The target was a bacterial cyclase, or possibly one domain of it.

Target sequence: MYRIIVTAEVEDAKKWEKGFRTHGDLFRDQTITALHFTVTKQNEACLYIECDDADTYFKLMDSDATAKAMKFDGVKRETVKIYQLDKVFDL

Starting binder, 89 residues: SNLEEVDELEKEVEALEEDPEMDEELLYAMKFMVFILKDLVEEGPSEEVVKLGRQKYRTAKRLSEKFGLDYVEPLIERLNEKLEKIVSQ

Every structure here was modelled, and each gain, loss or tie in binding came from computation, not experiment.

The first round made the swap S64M in the binder's helix 3, where the serine had no steady contact with the target. Predicted affinity was essentially unchanged. The methionine found no lasting partner either, so the starting design remained the parent, the best design so far and the basis for the next swap.

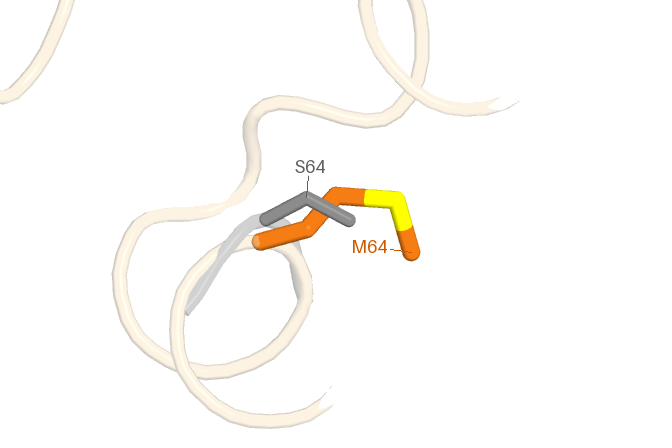
S64M, with the old side chain in gray and the new in orange; target residues would be blue, but none is close enough to draw. Each close-up shows one of several predicted models, with close polar atoms joined by dashes; the description keeps to bonds found in a majority of the models.

Next came Q55H, also in helix 3. The glutamine lay against target D25 and hydrogen-bonded to D29. The variant was predicted to bind about as well as the parent, which stayed. Histidine preserved both contacts and reached target L26, but two hydrogen bonds to the target's backbone disappeared elsewhere, perhaps offsetting any gain.

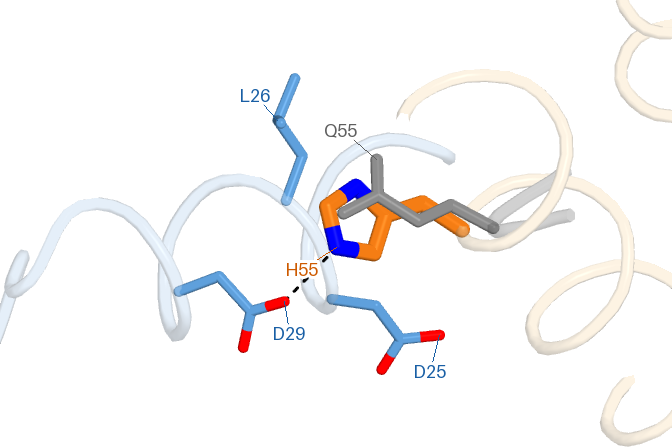
Q55H beside target D25, L26 and D29.

K56R changed the neighboring lysine, which hydrogen-bonded to target H23 and to both the side chain and backbone of T22. Predicted affinity fell, and the swap was dropped. Arginine held H23 but let go of T22, and binder F32 lost its own contact with H23. The bulkier head group may have crowded this spot.

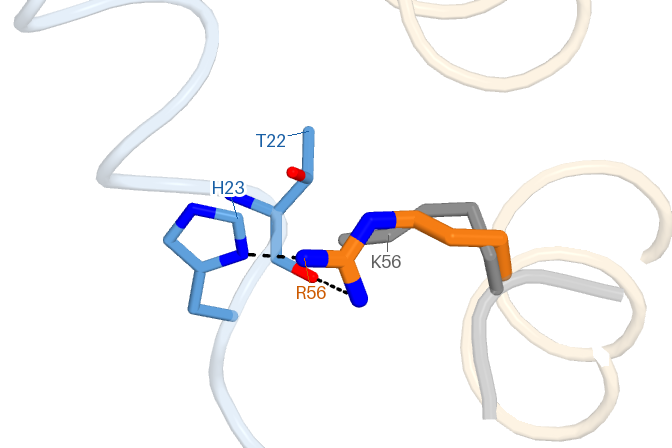
K56R with target T22 and H23.

F32L turned to the binder's helix 2, where the phenylalanine nestled among target H23, A69 and F72. This design was predicted to bind worse and was set aside. Leucine reached only F72, and although contacts also shifted elsewhere, a short, branched side chain probably left this hydrophobic patch underfilled.

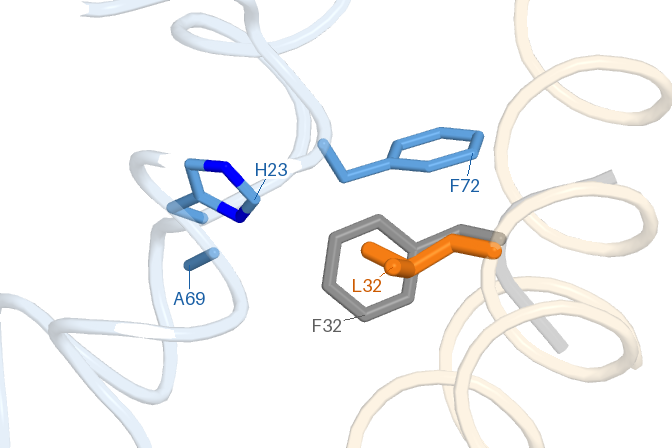
F32L with target H23, A69 and F72.

F32M replaced the same ring, set against H23, A69 and F72, with methionine. Predicted affinity held roughly level, and the parent kept its phenylalanine. Methionine missed H23 but touched both A69 and F72, suggesting that reach mattered more here than aromatic character.

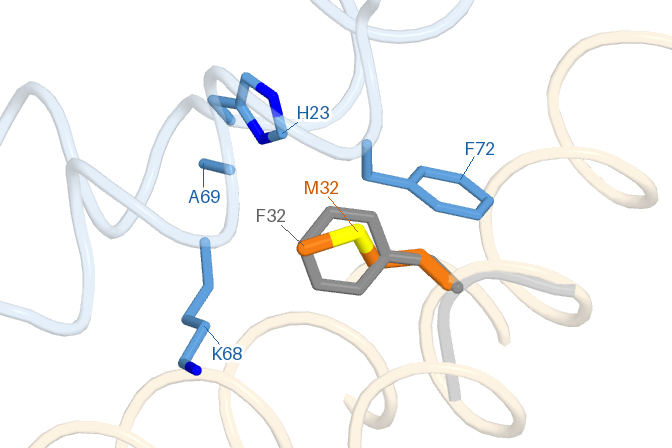
F32M amid target H23, K68, A69 and F72.

K56L returned to the lysine bonded to target T22 and H23. The design was predicted to bind much like the parent and was not adopted. Leucine cannot form side-chain hydrogen bonds and only grazed T22. The lysine's bonds apparently brought little net benefit, perhaps because partly burying a charge has a cost.

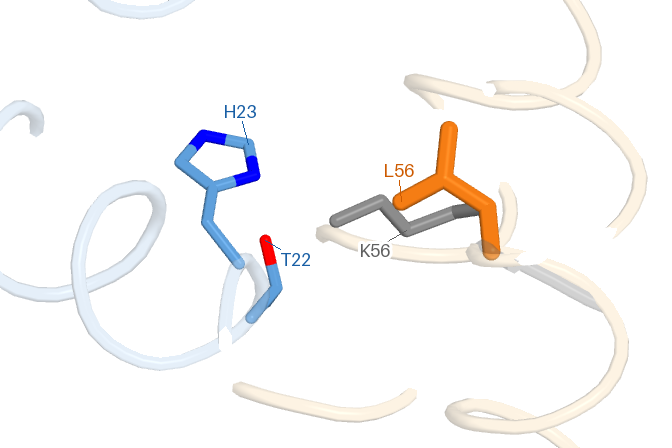
K56L near target T22 and H23.

E48W altered a helix 3 glutamate that hydrogen-bonded to the backbone of target D64 and A65, while sitting close to D64's like charge. Predicted affinity was lower, so the parent stood. Tryptophan gave up those bonds and leaned on target L60, and binder Y28 lost its bond to the backbone of target F72. The large ring may have been an awkward fit at this polar site.

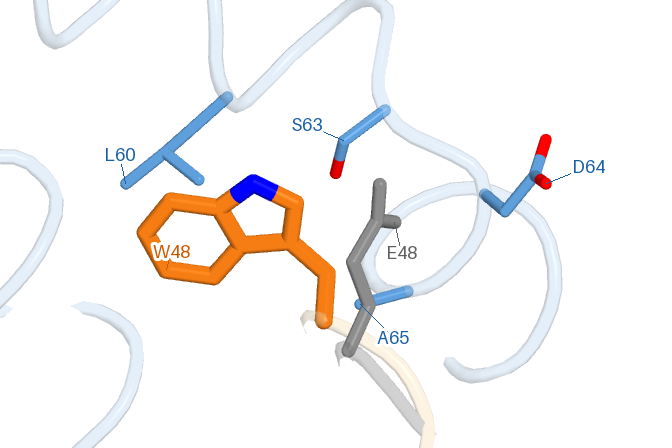
E48W with target L60, S63, D64 and A65.

D39Y replaced a helix 2 aspartate that rested against target K68 and formed a salt bridge with it. The variant was predicted to bind far worse and was discarded. Tyrosine still touched K68 but could not pair with its charge, and binder V49 lost hold of that lysine too. The salt bridge probably helped organize this part of the interface.

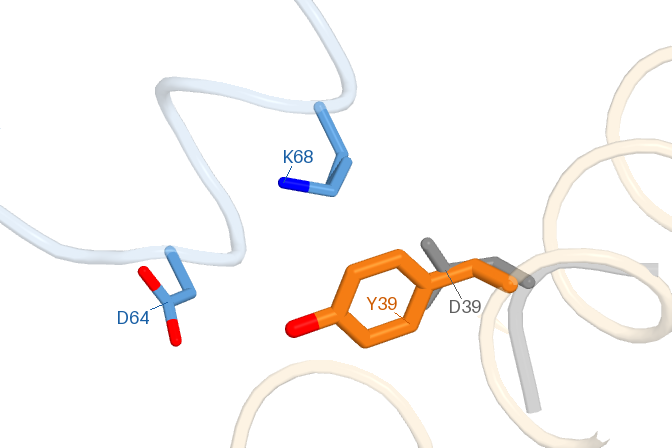
D39Y beside target D64 and K68.

K82E reversed a charge in the binder's helix 4, at a position with no lasting target contact. Predicted affinity barely moved, and the parent was retained. The glutamate was equally unengaged, presumably too distant for its charge to matter.

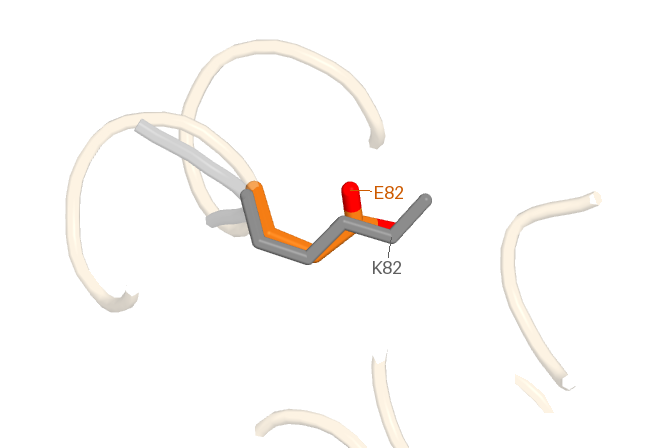
K82E, with no target residue near enough to draw.

E43P changed another helix 2 residue that formed a salt bridge with target K68. Predicted affinity dropped sharply, and the swap was rejected. The modelling could not place this binder on the target with confidence, so its contacts were unknown. Proline removes both the charge and a backbone hydrogen-bond donor, and it may have distorted the helix.

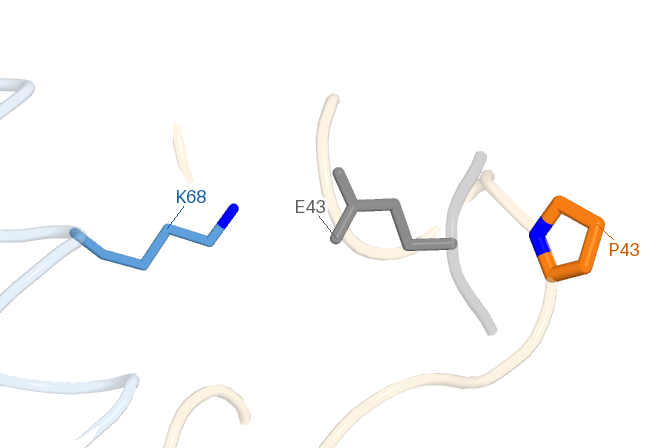
E43P with target K68.

E48R put a positive charge in place of the glutamate bonded to the backbone of target D64 and A65. This version was predicted to bind about the same, leaving the parent in place. Arginine lost those bonds and traded a like-charge neighbor, D64, for another, target K59, while binder S46 gained a hydrogen bond to D64. The glutamate's bonds therefore seemed replaceable, with a flexible polar residue accommodated more easily than tryptophan.

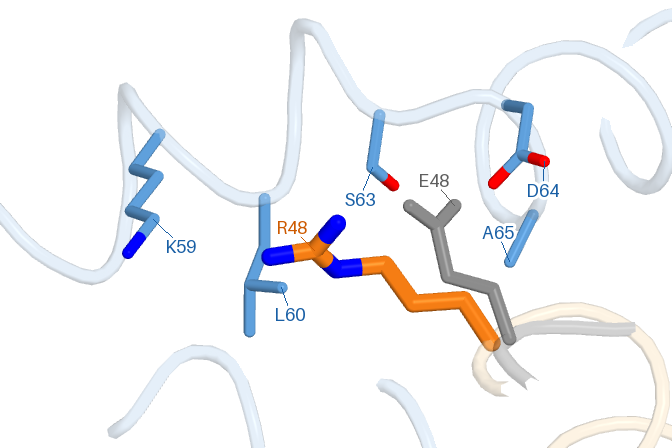
E48R with target K59, L60, S63, D64 and A65.

T59V exchanged a helix 3 threonine lying against target T22 for a nonpolar residue of similar shape. There was no clear change in predicted affinity, and the threonine stayed. Valine only brushed T22, and binder K56 lost one bond to it, so the threonine's contact was probably minor.

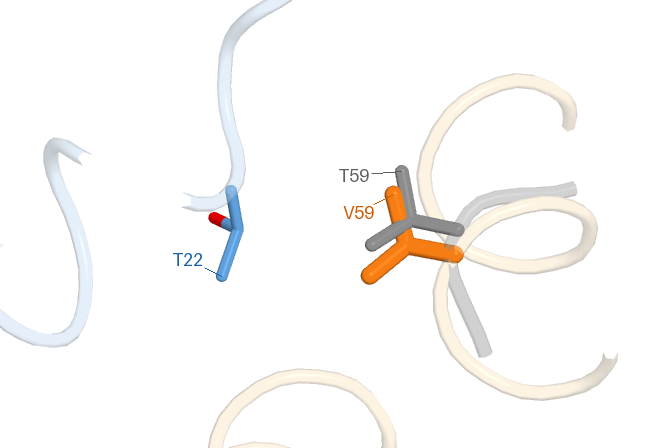
T59V next to target T22.

E25I, in helix 2, replaced a glutamate that also rested on target T22. The design was predicted to bind better and became the parent. Isoleucine settled against target R21 instead, while binder K56 again lost a bond to T22. Arginine has a nonpolar stem, and covering it with a hydrophobic side chain may have been worth more than the glutamate's contact.

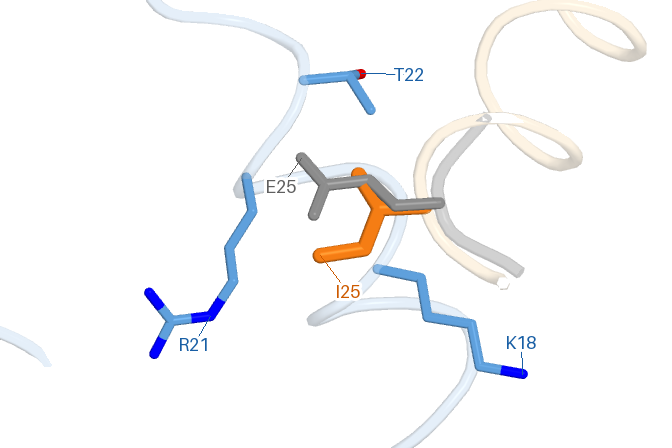
E25I with target K18, R21 and T22.

K56Q was made on this new parent, in which the lysine touched target T22 and hydrogen-bonded to its backbone and to H23. Predicted affinity rose, and the swap was carried forward. Glutamine kept both bonds and restored the one to the T22 side chain. A compact, neutral amide plausibly suited the site by supplying bonds that leucine could not, without the charge of lysine or the bulk of arginine.

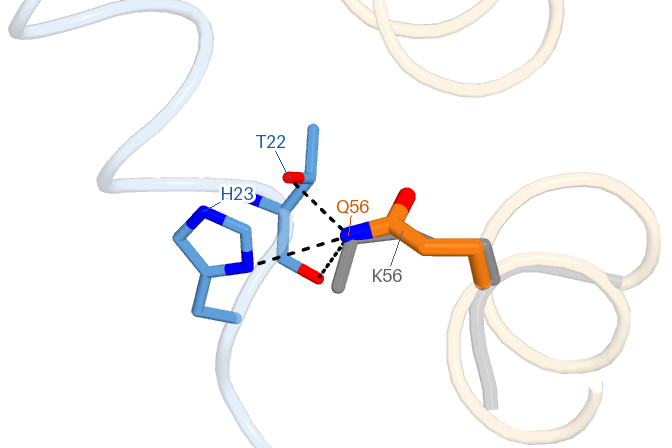
K56Q with target T22 and H23.

K31M changed a helix 2 lysine that only skimmed target F72. The result was predicted to bind far better and took over as parent. Methionine lay firmly against the F72 ring, likely a better match for that nonpolar surface than a charged side chain. The surrounding contacts shifted too: binder I25 reached target K18, A29 met T22, and F32 added K68. Binder Y28 lost its contact with target K15 and its hydrogen bonds to F72 and D73, which suggested that closer packing outweighed those bonds.

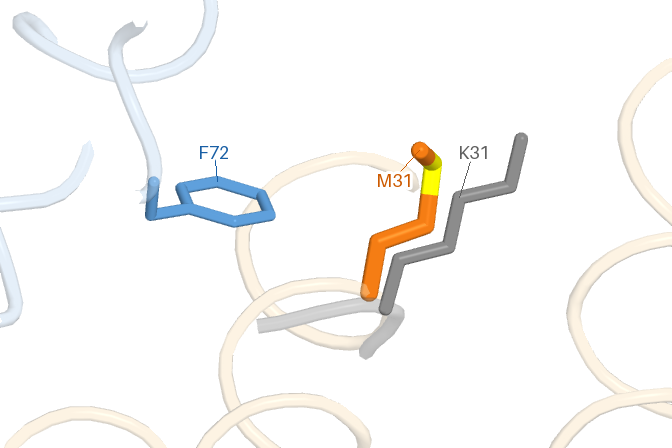
K31M beside target F72.

A29P replaced the helix 2 alanine that now sat against target T22. Predicted affinity went down, and the alanine was kept. Proline still touched T22, but binder I25 came away from target K18 and R21, and binder Y28 from G19. Proline probably bent the helix enough to loosen the preceding turn.

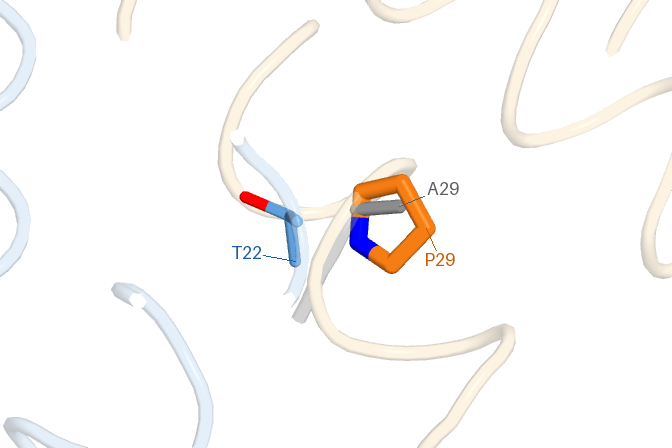
A29P with target T22.

E24I removed a helix 2 glutamate that both lay along target K18 and formed a salt bridge with it. The variant was predicted to bind comparably, so the parent was unchanged. Isoleucine preserved the packing without the charge pair. Unlike the salt bridge from binder D39, this one appeared dispensable.

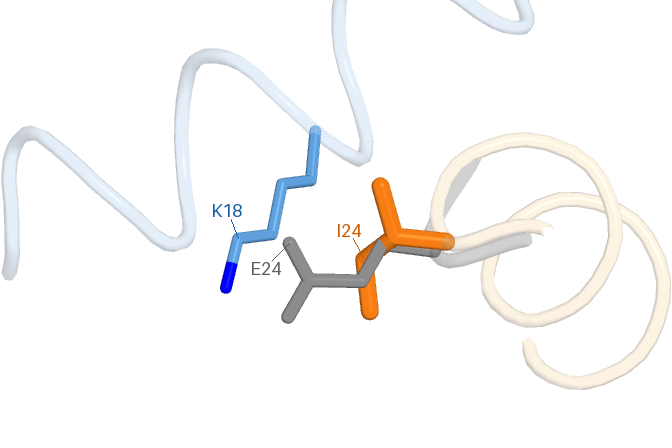
E24I next to target K18.

I25V shortened the binder isoleucine that spanned target K18 and R21. Predicted affinity stayed about level, and isoleucine was retained. Valine held R21 but lost K18, while binder Y28 regained target K15. A smaller hydrophobic residue seemed sufficient as long as it covered R21.

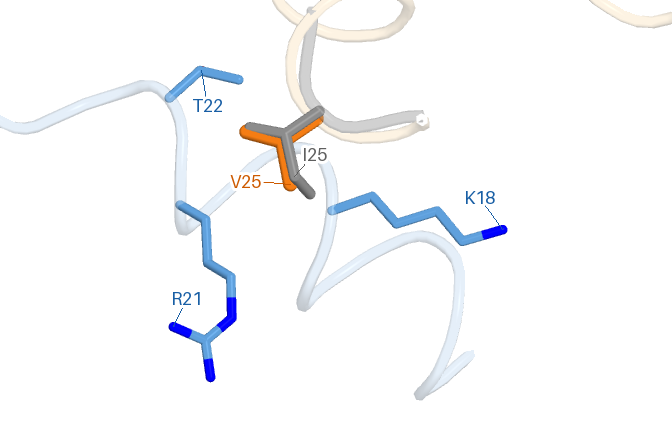
I25V with target K18, R21 and T22.

The best design overall carried E25I, K31M and K56Q. It had a confidently modelled interface and was predicted to bind far better than the starting binder.

Final sequence: SNLEEVDELEKEVEALEEDPEMDEILLYAMMFMVFILKDLVEEGPSEEVVKLGRQQYRTAKRLSEKFGLDYVEPLIERLNEKLEKIVSQ

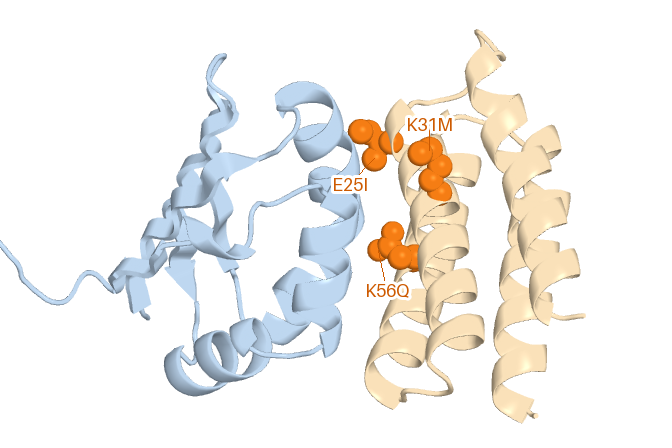
The whole final complex, with the target in pale blue, the binder in pale orange and the side chains that differ from the start as orange spheres.

For this target, the predictions favor a hydrophobic face on the binder's helix 2. Binder Y28, M31, F32 and F35 gathered around target F72, although Y28 and F35 were never varied. Position 31 did much better with methionine than lysine, position 32 needed the reach of phenylalanine or methionine, and position 25 accepted isoleucine or valine against target R21.

Around that core, the predictions favor keeping aspartate at binder position 39 to pair with target K68, and a neutral hydrogen-bonding glutamine at 56 facing target T22. Helix 3 also met the target's acidic D25 and D29 through K51, Q55, R58 and R62, of which only Q55 was tested. Binder positions 24, 55 and 59 tolerated the swaps tried, as did 64 and 82 away from the interface. The predictions argue against proline at 29 or 43, leucine at 32, tyrosine at 39, tryptophan at 48 and arginine at 56.